Designing a nanobody against H/ACA ribonucleoprotein complex subunit 2

The target is H/ACA ribonucleoprotein complex subunit 2: MDNKKGEKTEEKSRAWPKADNQMQKQILDLCNQAVLYKQLKKGANESTKSLNRGVADLIILAADTEPLEIILHLPLLCEDKNVPYVYVGKQADLGRACGVSRNIVAAVILHHPDSQLQSQINEMKDKVEQLLL

The starting nanobody, numbered sequentially along its chain, is: QVQLQESGGGLVQPGGSLRLSCAASGFTISMYLMSWVRQAPGEGREWVSSIKRRGRKTYYADSVKGRFTIARDNVKNTLYLLMDSLKSDDTAVYYCARRDIHYPEYQSWGQGTQVTVSS

In silico complex, binder last:
């Protein structure tokens, strides 16, 4: 499977790349910190706006989104804007990390010049970028 | 029909240079992440280099950084790998591969071109 590349892989989940359990914890912790620094926006629409405005550093998506099609434009937009993106497993966990009790299907970590989180954001962007290769 | 055709491999001495080409048909090469992947005899496939869709951002395996350059010519719809300072460890079949956005596997592969670095 993994060495056999071609058009036969049509049935794979489109929620790729997905963080493993350790990386997901780090991503969700970063989201929680970004809320505290007012560097996070919630939702697919806000993520789209932030990407179009050029202020998005990292996009986090929920792999259990139903239907997944409501967020599938975001990976494409991220590629066009050269912004890393990654899926975490559950919208409930993403919502909790973003400081709300509702499910969240997408979130964006914003670029602020002089952010105290910049080192952590950059480190996560590098890890996510490796998944996207 | 999507096709990728590699060329430019050959026999070269250590320290030498080669340029690999990958001609693409059936799709616009700049609209996909494109990669070079190599396979030495008896070994698994090893990622070498990638170039992102639409942009100029490029990525390299540590084993080839500073020696190899990936490039794309949108007019000729062709991907290149410029290889300098070749070593015996670079001996492999080099494949050109295309990835669609939503999936981890490369969906389209060329047939490969042999690079042999031997004294």
């Amino acid at each position: 499977m993994d060495n056999k590349k071609g058009e036969k892989t049509e049935e794979k989940s489109r929620a790729w790349p997905k963080a493993d359990n350790q990386m997901q914890k780090q991503i969700l912790d970063l989201c929680n910190q970004a809320v505290l620094y007012k560097q996070l926006k919630k939702g697919a629409n806000e993520s789209t706006k932030s990407l179009n405005r050029g202020v998005a550093d990292l996009i986090i998506l929920a792999a259990d989104t139903e239907p997944l099609e409501i967020i599938l434009h975001l990976p494409l937009l991220c590629e066009d804007k050269n912004v890393p993106y990654v899926y975490v497993g559950k919208q409930a966990d993403l919502g909790r990390a973003c400081g709300v009790s509702r499910n969240i299907v997408a979130a964006v970590i914003l670029h602020h010049p002089d952010s105290q989180l910049q080192s952590q954001i950059n480190e996560m962007k590098d890890k996510v970028e490796q998944l996207l290769l | 029909q999507v096709q990728l055709q590699e060329s430019g491999g050959g026999l070269v001495q250590p320290g030498g240079s080669l340029r690999l080409s990958c001609a693409a048909s059936g799709f616009t090469i700049s609209m996909y992440l494109m990669s070079w992947v190599r396979q030495a005899p008896g070994e698994g496939r090893e990622w070498v280099s990638s170039i992102k869709r639409r942009g100029r951002k490029t990525y390299y395996a540590d084993s080839v950084k500073g020696r190899f350059t990936i490039a794309r010519d949108n007019v000729k719809n062709t991907l290149y790998l410029l290889m300098d300072s070749l070593k015996s460890d670079d001996t492999a079949v080099y494949y050109c591969a295309r990835r669609d956005i939503h999936y981890p596997e490369y969906q389209s592969w060329g047939q490969g071109t042999q690079v042999t670095v031997s004294s």

All structures here are computed, so every effect on binding is a prediction rather than a measurement.

1. What does R99P, in the nanobody's CDR3, do to the starting design? It is predicted to diminish binding. R99 rests against target W16 and hydrogen bonds to the backbone of target L133. Proline touches target K5 instead, the nanobody shifts, and its I101 and H102 lose contact with target E79 and L72, respectively. Proline has neither arginine's reach nor its hydrogen bond donors, which probably costs the loop an anchor.

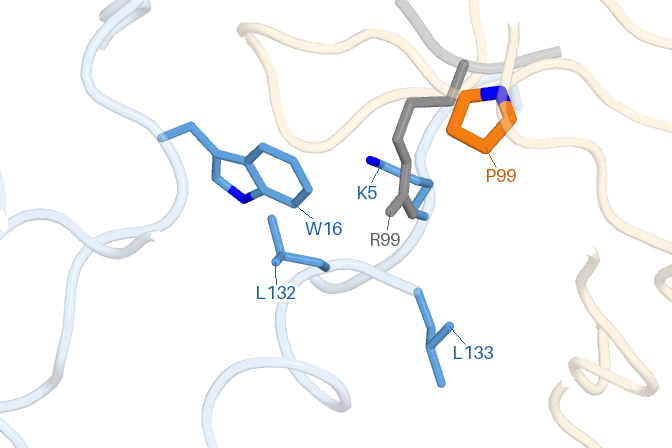
R99P near target K5, W16, L132 and L133, with the old side chain in gray, the new one in orange and target residues in blue. Here and below, any dashes link polar atoms that lie close in one sampled model; only those that persist from model to model count as bonds in the text.

2. How does the CDR3 pair Y103V+Y106E fare? It ranks far lower than the starting design. Y103 originally lies against target K12 and R14, while Y106 has no consistent partner. The mutant cannot be placed reliably on the target. Valine offers less surface to those long side chains, but the pair alone cannot show which substitution is responsible.

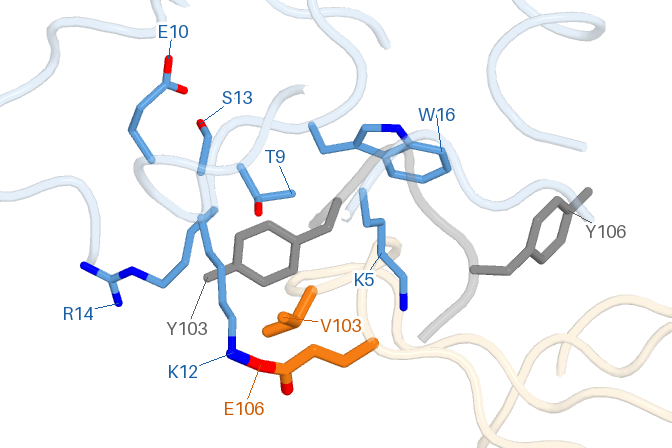
Y103V+Y106E, with target residues including K12, R14 and W16.

3. What about Y106E alone? This too is expected to be a much weaker binder than the starting design, with no dependable binding position. Y106E is therefore enough for a large loss, and the effect of Y103V stays unknown. Since Y106 has no stable contact with the target, the contacts do not explain the result.

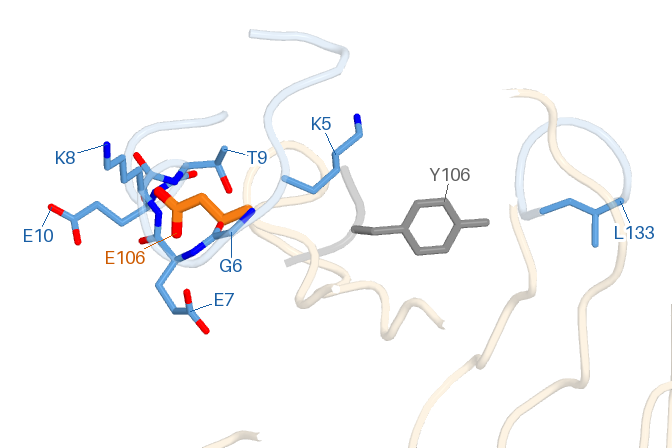
Y106E laid onto the starting design's pose, near target K5 through E10 and L133.

4. Does M31D+H102Y, in CDR1 and CDR3, change the picture? The pair is predicted to be harmless but no improvement, so the starting design remains the current lead. Binder position 31 makes no lasting contact either way. Y102 keeps histidine's contacts with target R14, L72 and P75 and adds a hydrogen bond to the L72 backbone, while binder R54 loses its packing against target D80. A new hydrogen bond does not guarantee a net gain.

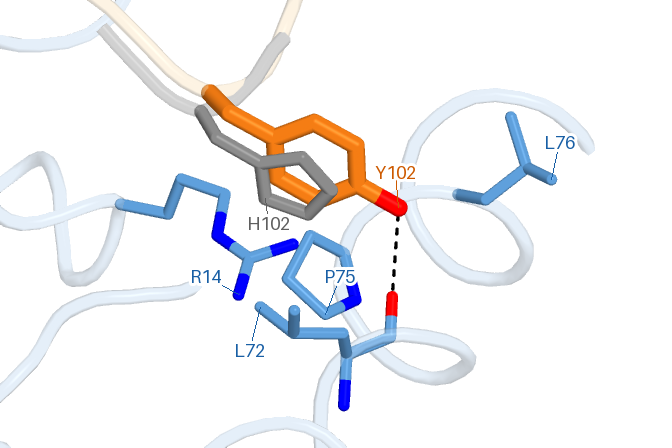
H102Y beside target R14, L72, P75 and L76.

5. What happens when the same tyrosine comes with a CDR2 substitution, as K52R+H102Y? This mutant is predicted to boost binding and becomes the current lead. R52 keeps lysine's salt bridge to target E79 and also hydrogen bonds to the backbone of target L132. Y102 again bonds to the target's L72 backbone and now touches L76 too. Arginine's broad, charged tip may help by serving both of its partners at once, although neither substitution is tested alone.

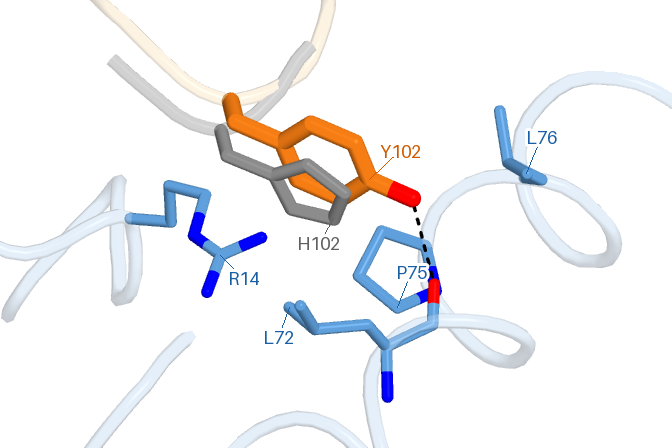
H102Y in the K52R+H102Y mutant, with target R14, L72, P75 and L76.

6. How does the current lead respond to R54G+Q107E, in CDR2 and CDR3? The mutant ranks about the same and is not kept. Glycine gives up R54's packing and salt bridge with target D80, binder position 107 has no regular contact before or after, and binder I101 gains contact with target P75. The bridge may be dispensable because the binder's neighboring R53 also pairs with D80.

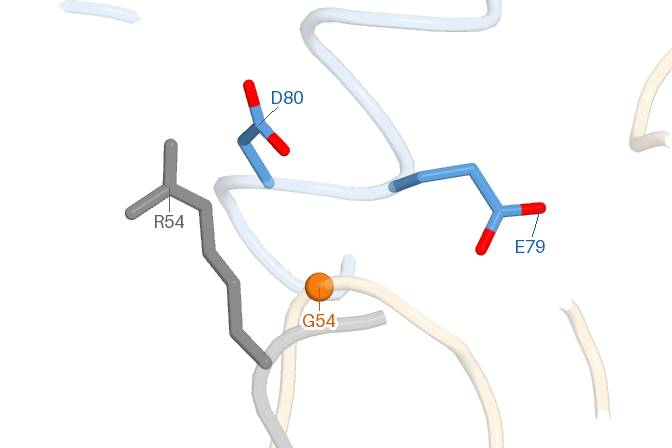
R54G next to target E79 and D80.

7. Where does R52K+R99V rank? It falls lower than the current lead. Lysine preserves the salt bridge to target E79 but loses the bond to the target's L132 backbone. Valine cannot replace R99's hydrogen bonds to the backbone of target L132 and L133, and only grazes target K5 as the nanobody shifts. Both substitutions remove bonds to the end of the target chain, so either could contribute.

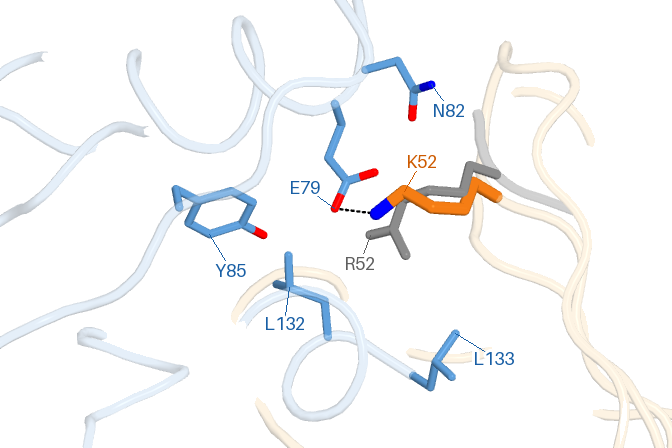
R52K among target E79, N82, Y85, L132 and L133.

8. What is the effect of R99D+Y102R within CDR3? It is predicted to be very harmful, and no reliable complex emerges. Aspartate is short and negative, and cannot donate R99's hydrogen bonds to target L132 and L133. At binder position 102, arginine brings a positive charge where tyrosine lay against the target's positive R14 and nonpolar L72, P75 and L76. Both mismatches are plausible causes, and their shares cannot be separated.

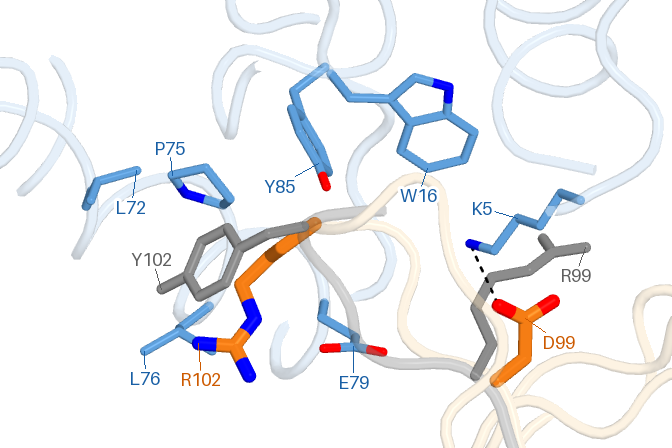
R99D+Y102R, with target residues including W16, L72, P75 and L76.

9. How does a branched, nonpolar side chain do in CDR2, with R52I? The mutant is expected to be a weaker binder. The salt bridge to target E79 and the hydrogen bond to target L132 disappear, leaving isoleucine just brushing target N82. Binder I101 also loses contact with E79. This single substitution suggests that position 52 benefits from a long, positive side chain.

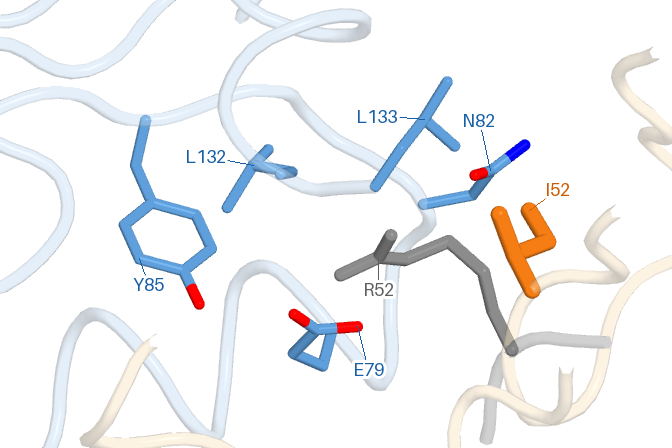
R52I near target E79, N82, Y85, L132 and L133.

10. What comes of R52Y+Y103M, which adds a ring to CDR2 and takes one from CDR3? Predicted binding diminishes. Y52 sits against target N82 but makes neither of arginine's links to target E79 and L132. M103 only skims target K12 and W16, whereas tyrosine lay against K12 and R14. The lost charge pairing and the thinner packing may both matter.

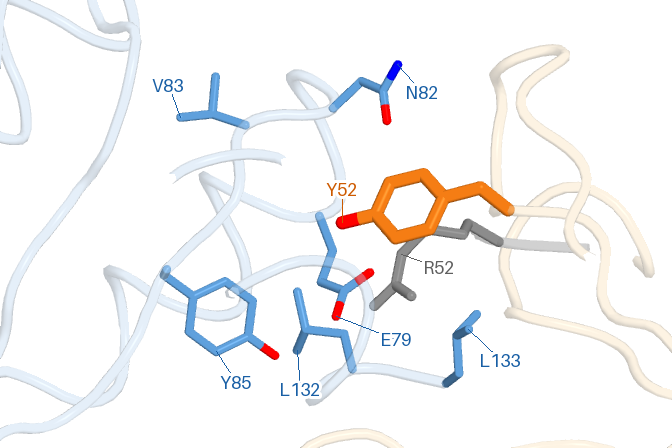
R52Y, with target residues including E79, N82 and L132.

11. How do the polar substitutions R52H+R54Q compare with the two CDR2 arginines? They rank lower. H52 hydrogen bonds to target E79 and touches E79 and N82, but the salt bridge and the bond to target L132 are gone. Q54 stays against target D80 without a salt bridge. Since losing R54 is tolerated in mutant 6, position 52 is the likelier cause, suggesting that a hydrogen bond to E79 does not replace all that arginine does.

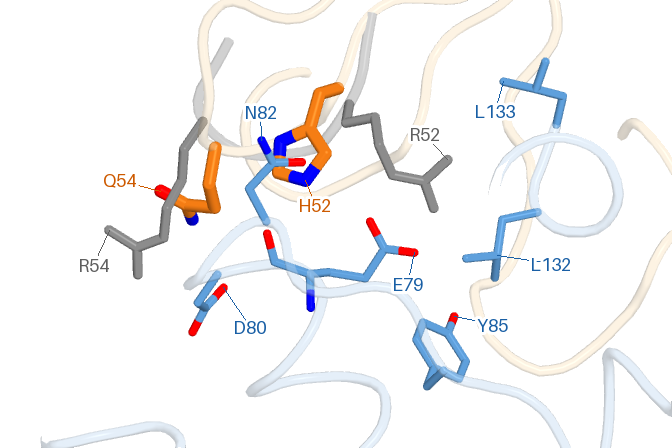
R52H+R54Q, with target residues including E79, D80, N82 and L132.

12. Does R54K make a difference? It is predicted to be harmless, with no clear gain, and the current lead keeps R54. Lysine reproduces both the packing and the salt bridge with target D80. Either long, positive side chain appears able to meet this aspartate.

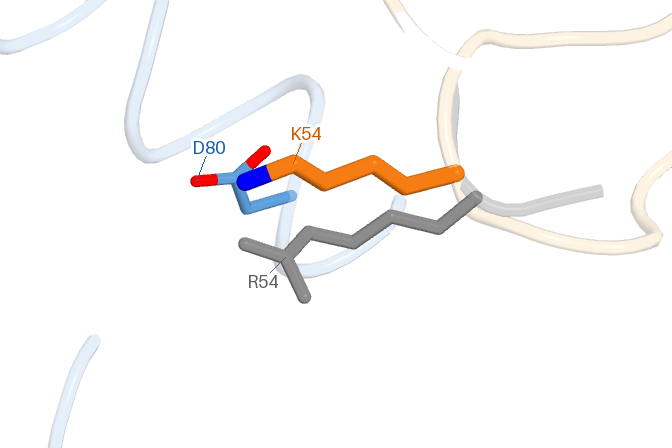
R54K beside target D80.

13. What should we expect from R52G+R99N? This mutant ranks far lower and has no trustworthy placement on the target. Glycine removes the side chain that reached target E79 and L132. Asparagine can donate hydrogen bonds, but is probably too short to reach the backbone of target L132 and L133 as R99 does. The loss cannot be assigned to one substitution.

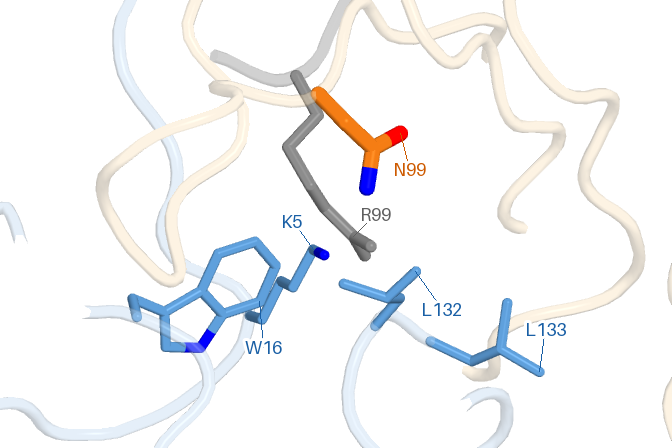
R99N near target K5, W16, L132 and L133.

14. What does L33F do in CDR1? It is predicted to be helpful, and F33 joins R52 and Y102 in the current lead. Leucine makes only glancing contact with target L132, whereas phenylalanine settles against target L133. Binder I101 also gains contact with target P75. The larger ring probably reaches nonpolar surface that leucine leaves uncovered, and here the gain belongs to a single substitution.

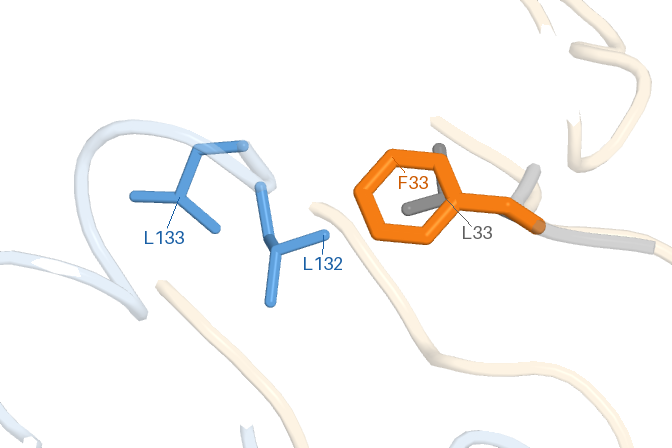
L33F next to target L132 and L133.

15. How does M31D+G55T, in CDR1 and CDR2, turn out? The mutant is expected to be a stronger binder, and both substitutions pass into the current lead. D31, like methionine, has no persistent target contact. T55 lightly touches target E79 and D80, where glycine had no steady partner. Such small contact changes do not readily explain the gain. M31D also appears in the neutral mutant 4, but neither substitution is isolated.

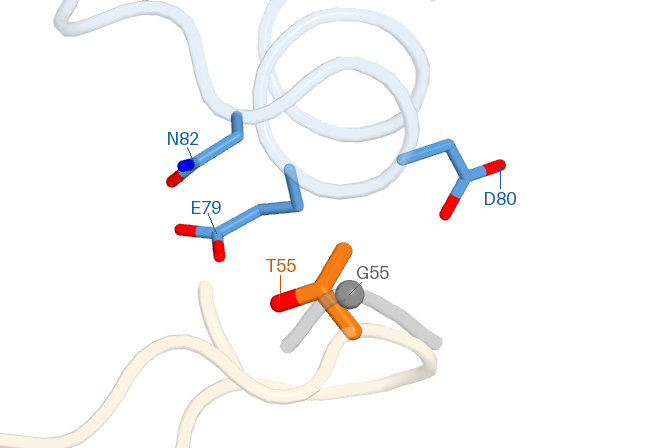
G55T near target E79, D80 and N82.

16. What follows from R54I+R56G in CDR2? The pair is predicted to diminish binding. Isoleucine trades R54's salt bridge with target D80 for a faint touch, and binder position 56 has no stable contact in either form. The lost bridge is an incomplete explanation, because mutant 6 tolerates that loss. A nonpolar branch beside aspartate, or a loop loosened by glycine, might account for the difference.

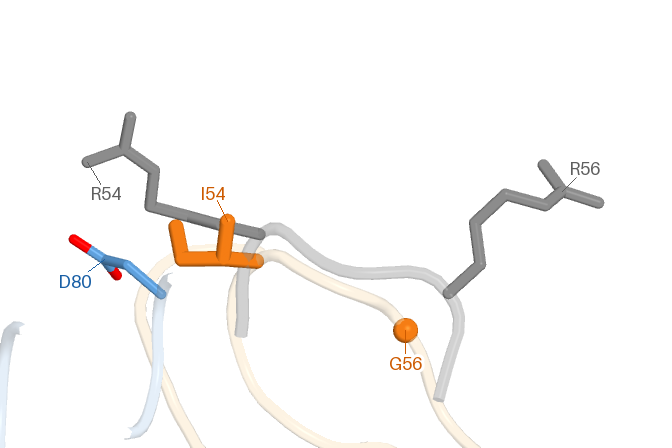
R54I+R56G with target D80.

17. How does an aromatic side chain fare in CDR3, with R99Y? It is predicted to be very harmful, leaving the nanobody without a well-defined position on the target. In the current lead, R99 lies against target W16 and bonds to the backbone of target L132 and L133. Tyrosine is large but lacks arginine's charge and spread of hydrogen bond donors, so bulk alone seems insufficient.

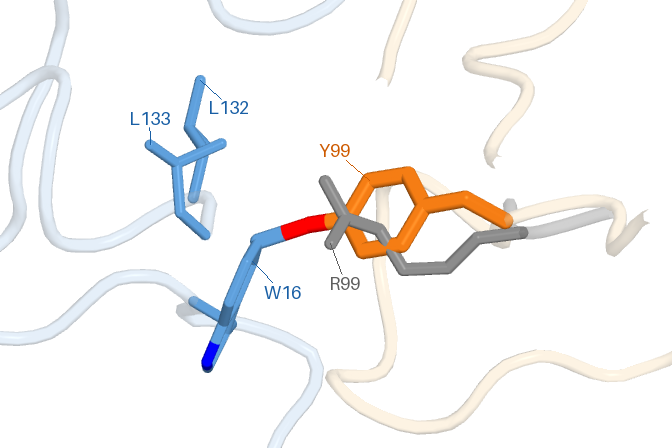
R99Y beside target W16, L132 and L133.

18. What is the outcome of F33L+R99S? This mutant is expected to be a much weaker binder. L33 gives up the ring's packing on target L133 and merely grazes L132, while S99 holds none of arginine's contacts. The nanobody shifts, its K57 leaves target N82, and its E105 loses the salt bridge to target K12. Given mutants 14 and 17, both substitutions probably contribute.

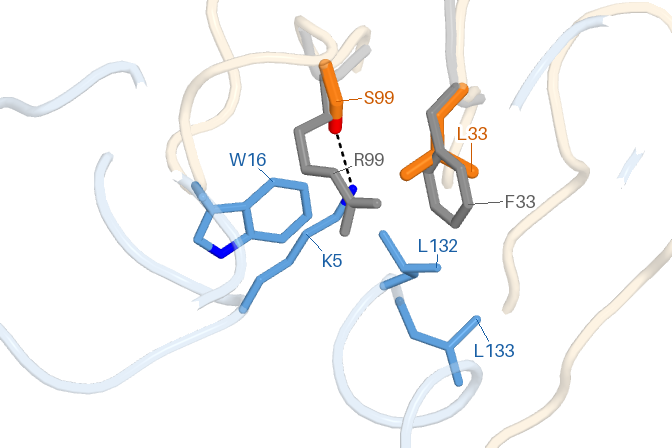
F33L+R99S near target K5, W16, L132 and L133.

The best design overall is mutant 15, which carries M31D+L33F+K52R+G55T+H102Y. It ranks far higher than the starting design, and its interface is modeled with confidence.

Its sequence is: QVQLQESGGGLVQPGGSLRLSCAASGFTISDYFMSWVRQAPGEGREWVSSIRRRTRKTYYADSVKGRFTIARDNVKNTLYLLMDSLKSDDTAVYYCARRDIYYPEYQSWGQGTQVTVSS

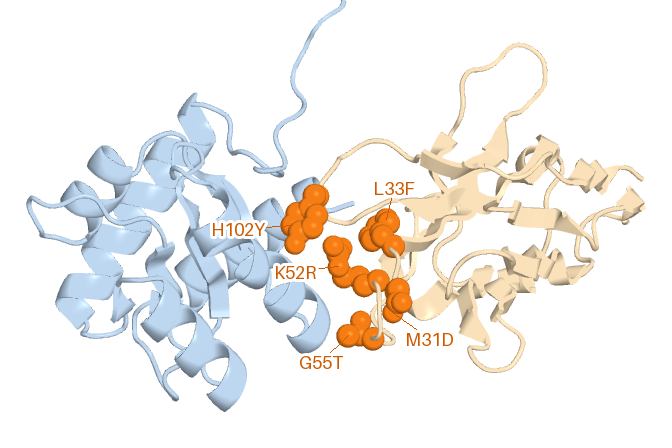
The whole final complex, with the target in pale blue, the binder in pale orange and the side chains that differ from the start as orange spheres.

The predictions favor a binder that holds the end of the target chain. Arginine at binder position 99 bonds to the backbone of target L132 and L133 while resting on W16, and every mutant that replaces it ranks lower. Aromatic side chains at binder F33, W47 and Y59 gather around target L133, with phenylalanine preferred to leucine at 33.

Opposite the target's acidic E79 and D80, the predictions favor positive charge in CDR2. Binder R52 pairs with E79, and binder R53 and R54 pair with D80. Position 54 is more forgiving than 52, accepting lysine and, in one pair, glycine.

In CDR3, the favored design lays I101 and Y102 on the target's helical surface around P75 and L76, with Y102 also bonding to the backbone of target L72. Binder Y103 covers target K12 and R14, binder P104 meets target W16, and binder E105 pairs with target K12, though their separate contributions are untested.

The predictions argue against replacing R99, putting an uncharged residue at 52, introducing glutamate at 106, or combining R54I with R56G. Y106E also shows that a binder residue with no steady target contact is not necessarily free to change.